Target, the ATP synthase epsilon chain from Actinomycetes (possibly one domain of it): MATLHVELLMPDRSLWSGEAGMVIAKTIDGDIGIMPGHSPVFGILSPGSLVRIREVPGDDSPGDAVRAAVRDGFLSVTNDRVSILTSTGQIAADVDVPAARSDLDSATNAAGAAAAVEESVDVRYARALLRAADQQA

Starting binder, a nanobody: EVQLVESGGGVVQPGGSLRLSCAASGFTVSSRGMYWYRQAAGIERELIASIFPPGTINYVDSVKGRFTISRDNSENTMYLQMNSLRAEDTGLYYCATDDEDEDRLDDVWGQGTLVTVSS

Backbone model:
């Protein structure tokens, strides 16, 4: 079975890398799902969104093997390699839930009006962290 | 709640065709990624096709060129058109989607529809 080589990177470290059968991300043009054999793609990640990685060799779960919250960045696909670069991000296992909840509260208060809350990148990213860690946001 | 119901399975001879349906409720089929899996006896489920908004479609090599995934917003249904069927296509076919409920991101599965290709 063919796989993707996936790298999820920050400027100072790798958040995750490995083989996978599918990568799902949200771009400013909509959701995208990548499987082996996908055409070349360059996409801009939606601010404060999730990257989901599934069908990892050795992982028996039919769901997501890896979830990551990303504040921003882009995705590049070529020759079955998926590179996701973000300035700020975290994988689910490493999310500090109390800190993310506090950040969400602070960002919500700072944004004020409901419409501004929904547009706030700080709010979106805090929510993404909580969703990655299976927390109510 | 999000629910999926598959239909359209049956018995067909090699070289024949079937169209599977995945009727969705609780969400709009155009709003999220949806998947087809199959499971032959004694084997783990195999992802075979996916469709993502606005229309990115993927297939595994074993079905590419023979199977076509599509969706119909007016029927709120995803389809899998299966042509040139082979004995190795026999199995239980499932559709799935993500549950984007605010509380979790688990997959939602249908109960499956059986496809048997035999002479």
């Amino acid at each position: 079975m063919a796989t993707l080589h996936v790298e999820l990177l920050m400027p100072d470290r790798s958040l995750w890398s490995g083989e996978a059968g599918m990568v799902i991300a949200k771009t400013i043009d909509g959701d995208i799902g990548i499987m082996p054999g996908h055409s070349p793609v360059f996409g801009i990640l939606s601010p404060g969104s999730l990257v989901r990685i599934r069908e990892v060799p050795g992982d028996d779960s039919p769901g997501d093997a890896v979830r990551a919250a990303v504040r921003d960045g882009f995705l590049s696909v070529t020759n079955d390699r998926v590179s996701i670069l973000t300035s700020t991000g975290q994988i689910a296992a490493d999310v500090d839930v109390p800190a993310a909840r506090s950040d969400l509260d602070s960002a919500t208060n700072a944004a004020g009006a409901a419409a501004a809350v929904e547009e706030s990148v700080d709010v979106r990213y805090a929510r993404a962290l909580l969703r990655a860690a299976d927390q109510q946001a | 709640e999000v629910q999926l119901v598959e239909s359209g399975g049956g018995v067909v001879q090699p070289g024949g065709s079937l169209r599977l349906s995945c009727a969705a409720s609780g969400f709009t089929v155009s709003s999220r990624g949806m998947y087809w899996y199959r499971q032959a006896a004694g084997i783990e489920r195999e992802l075979i096709a996916s469709i993502f908004p606005p229309g990115t479609i993927n297939y595994v090599d074993s079905v590419k060129g023979r199977f076509t995934i599509s969706r119909d917003n007016s029927e709120n249904t995803m389809y899998l058109q299966m042509n040139s069927l082979r004995a190795e296509d026999t199995g239980l076919y499932y559709c799935a989607t993500d549950d984007e409920d605010e509380d979790r991101l688990d997959d939602v599965w249908g109960q499956g529809t059986l496809v048997t290709v035999s002479s």

The site combined a largely nonpolar patch (target M22, I24, I32 and M35) with a basic strand surface (target R52, R54 and R67). The starting binder covered the patch with Y35, L47 and F52 and met the arginines with CDR3. Residues are numbered sequentially along each chain, not by an antibody scheme.

All structures and outcomes came from computation, and none was measured experimentally. Each variant was compared with its parent, the best design at that point.

L105Q, in CDR3, lowered predicted affinity. The leucine had rested against target L50 while its backbone hydrogen-bonded to target R67, and the variant could not be placed reliably. Glutamine has the same backbone groups, so the loss of a nonpolar side chain was the likelier cause.

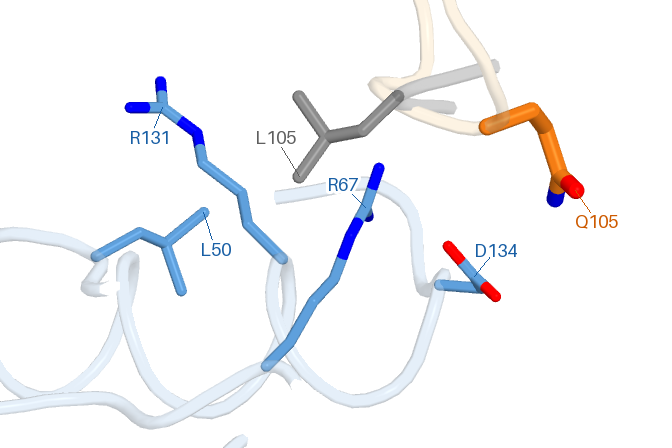
L105Q, with the old side chain in gray, the new one in orange, and target L50, R67, R131 and D134 in blue. The close-ups each come from a single predicted structure, whose polar contacts are dashed; the discussion ignores those that don't recur across predictions.

The CDR2 substitution F52N scored below the parent. The ring had lain across target I24, D31, I32 and G33, and no dependable binding geometry emerged without it. A small polar amide probably could not cover that surface.

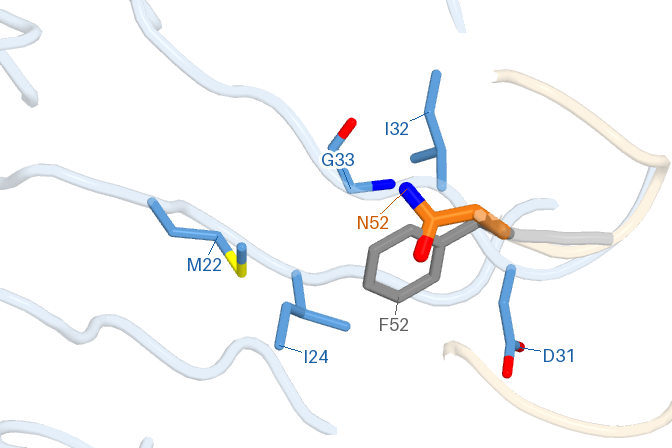
F52N laid onto the parent's pose, with target M22, I24, D31, I32 and G33.

With S50R, also in CDR2, predicted affinity fell. The serine had only grazed target M22 and M35, and the variant's position on the target was uncertain. A long, charged side chain may have been hard to fit beside the methionines.

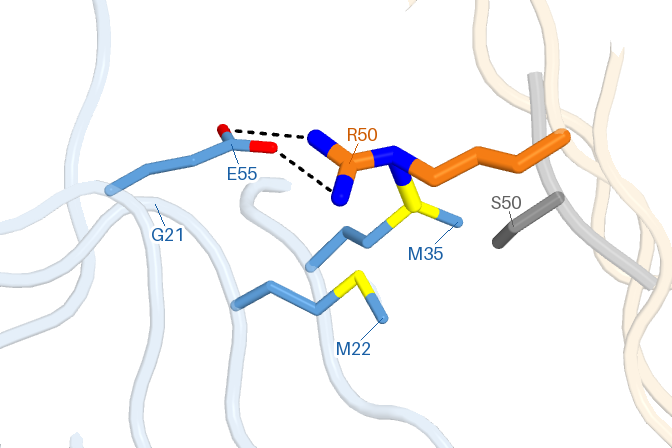
S50R near target G21, M22, M35 and E55.

T56F and N58T, made together in CDR2, were expected to hurt. Binder T56 had leaned on target H38, while binder N58 touched target M35 and hydrogen-bonded to the backbone of target G33. The variant gave no trustworthy complex, and either added bulk at 56 or shorter reach at 58 could have been responsible.

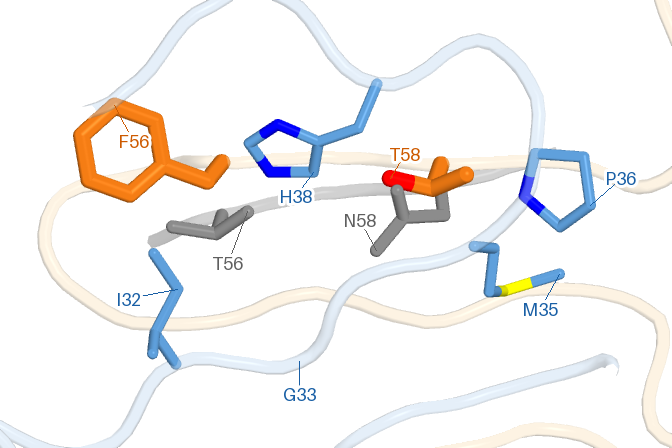
T56F and N58T with target G33, M35, P36 and H38.

Pairing F52I in CDR2 with D98E in CDR3 decreased predicted affinity. Isoleucine removed the flat ring from the nonpolar patch, and glutamate lengthened an acid that had formed salt bridges with target R52 and R54. Both kept the general chemistry, which suggested that shape mattered, but the placement was unresolved and the two effects could not be separated.

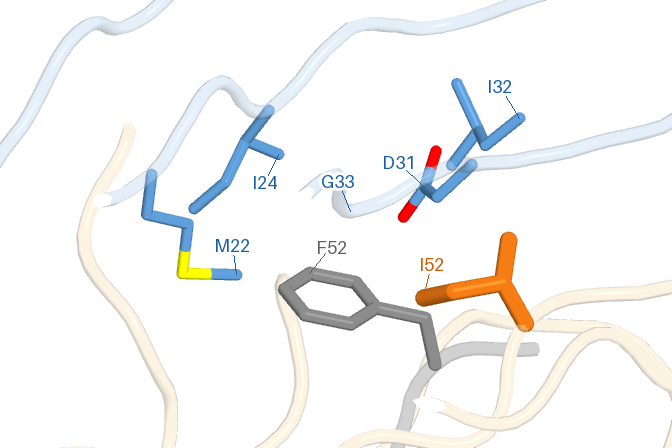
F52I beside target M22, I24, D31, I32 and G33.

Under F52S, the modelled interface deteriorated. Serine offered little to replace the ring's contact with target I24 and the D31 to G33 stretch, which plausibly explained why the binder found no well-defined position.

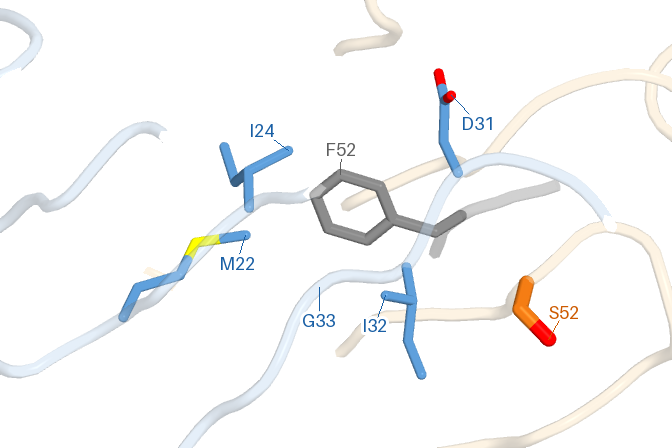
F52S with target M22, I24, D31, I32 and G33.

E102P, in CDR3, scored below the parent. The glutamate had merely brushed target R131 and A137, so its contacts did not explain the result, and the variant's structure was too uncertain to interpret. Proline may have restricted the shape of the loop.

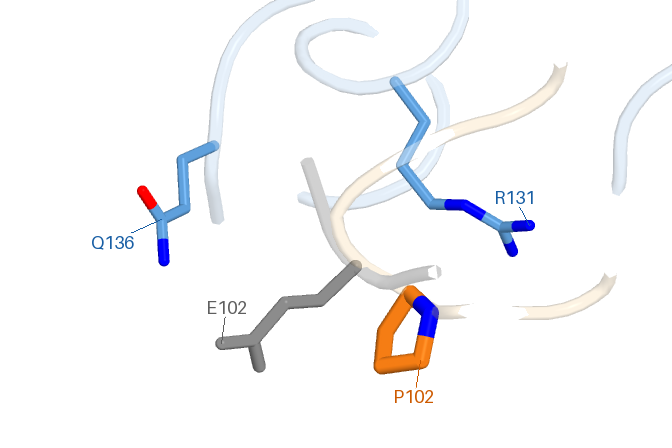
E102P near target R131 and Q136.

The CDR1 substitution Y35H reduced predicted affinity. Tyrosine had sat against target M22 and I24, whereas histidine yielded no reliable arrangement. Its smaller, more polar ring was presumably a poorer partner for these nonpolar side chains.

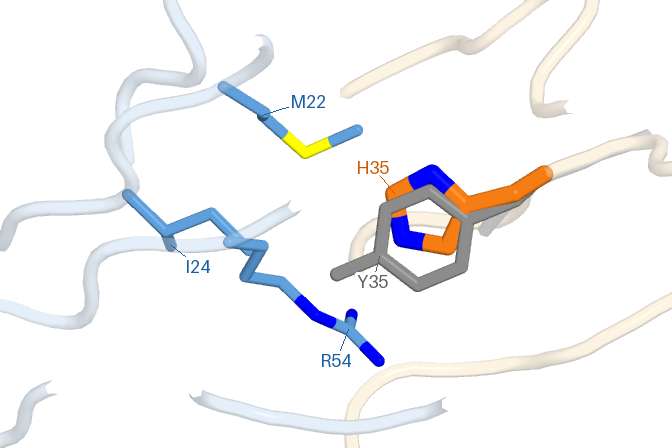
Y35H with target M22, I24 and R54.

When L105W and D107H were combined in CDR3, predicted affinity fell. A bulky ring replaced the leucine on target L50, and the acid that had paired with target R54 was gone. Either could have mattered, and no new contacts could be assigned with confidence.

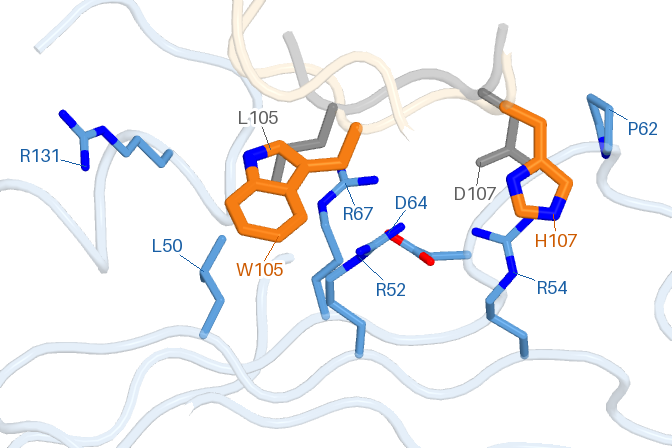
L105W and D107H among target L50, R52, R54, D64 and R67.

F52D was expected to hurt. It exchanged the ring for a negative charge at a position next to target D31, and the binding mode became unclear. Repulsion may have contributed, although loss of the aromatic surface was the feature shared with asparagine, isoleucine and serine.

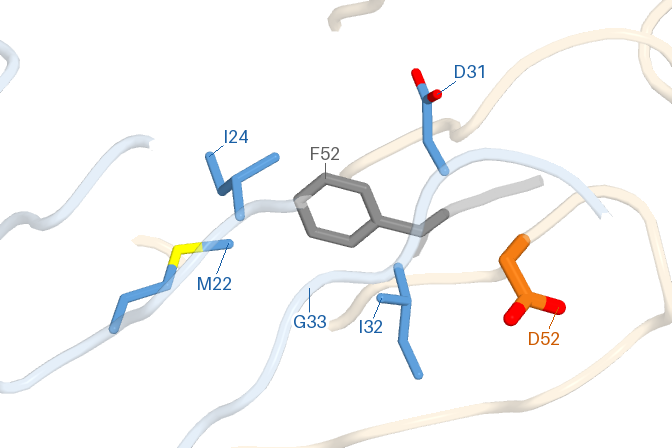
F52D beside target M22, I24, D31, I32 and G33.

With N58V, predicted affinity decreased. Valine's side chain could not reproduce the asparagine's hydrogen bond to the backbone of target G33, and no convincing complex was obtained. A branched, nonpolar residue may have fitted this edge of the patch poorly.

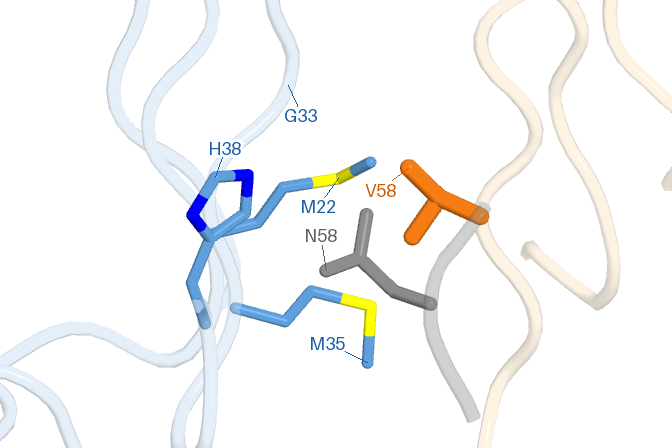
N58V near target M22, G33, M35 and H38.

With N58D, predicted affinity increased, and this variant became the parent. Aspartate lost the hydrogen bond to target G33 but stayed against target M35 and added contact with target H38. That bond was therefore dispensable. An asparagine-like shape, perhaps aided by an acid near the histidine, seemed to suit the position better than valine or threonine.

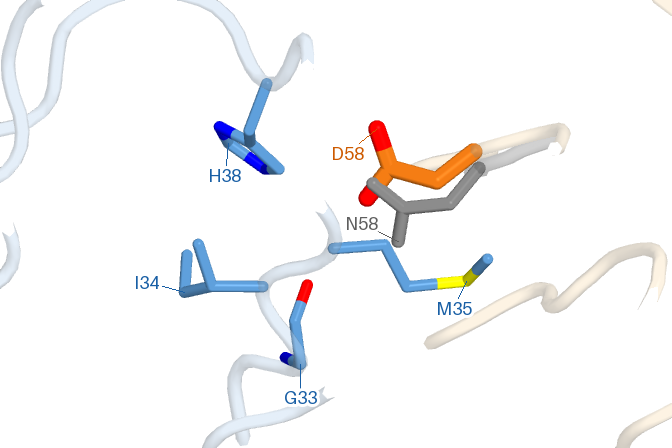
N58D near target G33, I34, M35 and H38.

The CDR3 pair D98P and L105F scored about level with the parent and was not kept. Proline gave up the salt bridges to target R52 and R54. Phenylalanine retained the leucine's contacts with target R67, reached target L50 and R131, and added a backbone hydrogen bond to target R52, while binder Y37 met target E55. The gains and losses appeared to cancel.

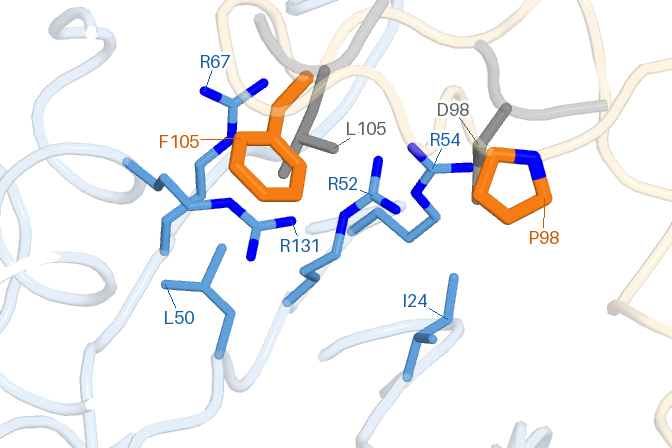
D98P and L105F with target L50, R52, R54, R67 and R131.

F52L together with E102Y made predicted affinity fall sharply. In the parent, binder F52 had spanned target M22, I24, D31, I32 and G33, whereas binder E102 hardly reached target R131. The variant could not be positioned with any certainty. Earlier results made the missing ring a likely cause, but the tyrosine may have added to the drop.

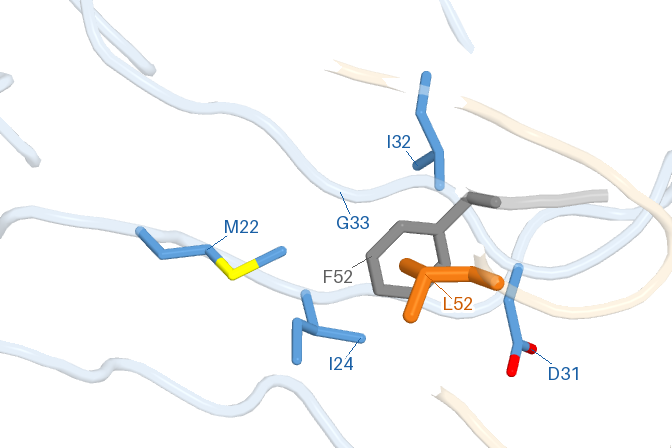
F52L with target M22, I24, D31, I32 and G33.

D101T, in CDR3, improved the modelled interface and was carried forward. The aspartate had made no consistent contact, while the threonine's backbone hydrogen-bonded to R131 on a target helix. Binder E100 also gained packing and a salt bridge with that arginine, and binder E102 settled against target R127. Removing one charge from a run of acids may have let the loop lie closer to the helix.

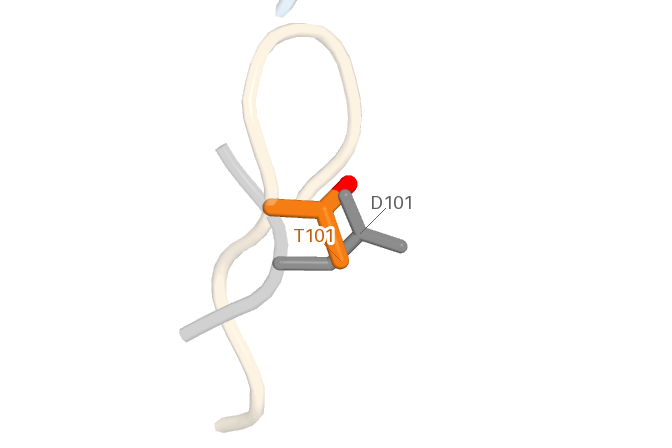
D101T, with the old binder laid onto the new pose and no target residue near enough to be drawn.

L105W on its own scored below the new parent. Leucine had lain against target R52 and R67. Tryptophan packed with target L50, R52 and Q135, and its backbone bonded to target R67 and Q135. However, binder E100 and T101 lost their hold on target R131, and E100 ended up near the like-charged target D31. The large ring apparently made local contacts at the expense of the rest of the loop.

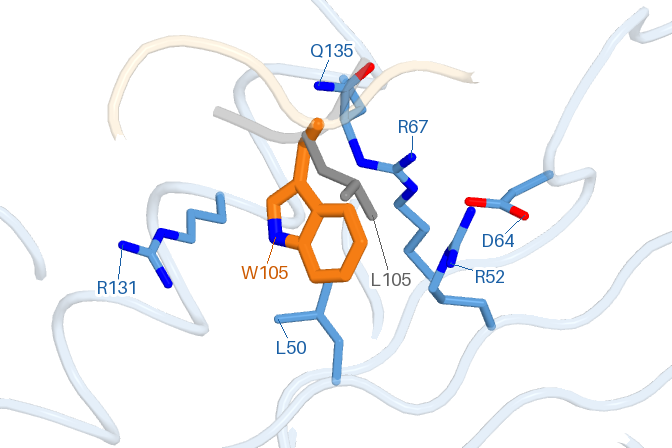
L105W among target L50, R52, R67, R131 and Q135.

The CDR3 charge reversal R104E lowered predicted affinity. Arginine had formed a salt bridge with target D134, and glutamate found no lasting partner. Although binder L105 gained contact with target L50, binder E100 left target R131 for the vicinity of target D31, and binder E102 lost target R127. The arginine had probably helped hold this acidic loop against the helix.

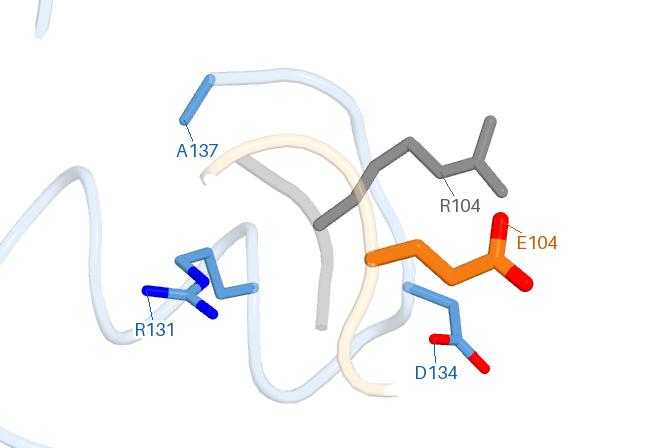
R104E near target R131, D134 and A137.

With T101K and D107E, both in CDR3, predicted affinity rose, and the pair was kept. Lysine preserved the backbone hydrogen bond to target R131. Where aspartate had bridged target R52 and R54, the longer glutamate bridged target R54 and R67, touched target G63 and hydrogen-bonded to the backbone of target D64, despite that residue's like charge. Binder Y37 gained a hydrogen bond to target R54, and binder D58 lost contact with target H38. The contacts changed more at 107, but neither substitution was tested alone.

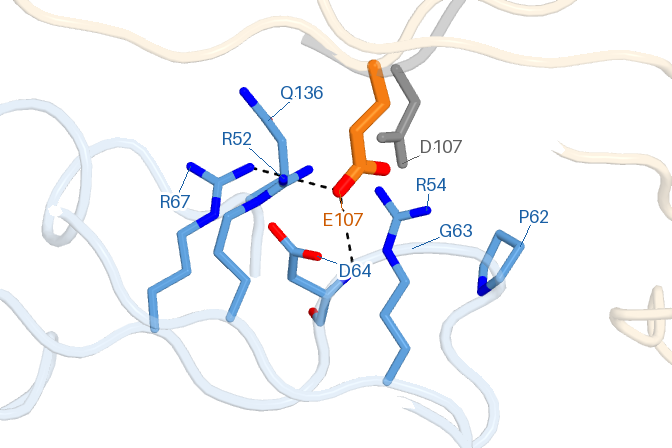
D107E with target R52, R54, G63, D64 and R67.

This last variant was the best overall. It carried N58D, D101K (by way of threonine) and D107E, scored far above the start, and had a confidently predicted interface.

Final sequence: EVQLVESGGGVVQPGGSLRLSCAASGFTVSSRGMYWYRQAAGIERELIASIFPPGTIDYVDSVKGRFTISRDNSENTMYLQMNSLRAEDTGLYYCATDDEKEDRLDEVWGQGTLVTVSS

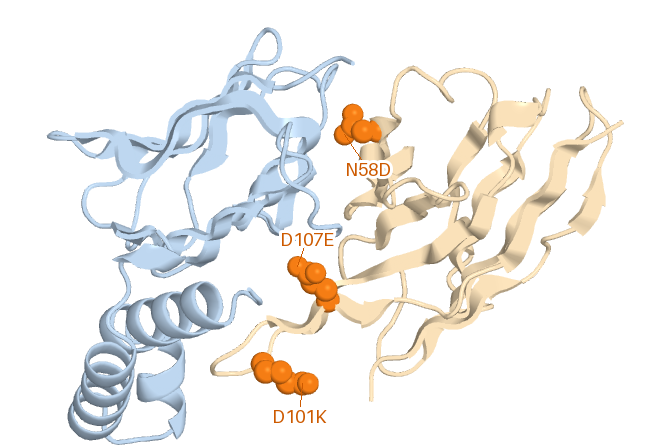
The whole final complex, with the target in pale blue, the binder in pale orange and the side chains that differ from the start as orange spheres.

Against this target, the predictions favored aromatic cover for the nonpolar patch, with binder Y35 on target M22 and I24 and binder F52 extending across to target G33. At the edge of the patch, binder position 58 did best as aspartate. The basic strands were matched by acids at binder 98 and 107, although loss of the first was tolerated alongside L105F. Binder 105 suited leucine, or possibly phenylalanine. Along the target helix, the predictions favored arginine at binder 104 near target D134, and a non-acidic residue at binder 101, threonine or lysine, whose backbone could reach target R131.

They disfavored replacing F52 with polar or aliphatic residues, as well as histidine at binder 35, arginine at 50, valine at 58, proline at 102, glutamate at 104, and glutamine or tryptophan at 105. Extra local packing was not expected to help when it cost CDR3 its contacts with target R131.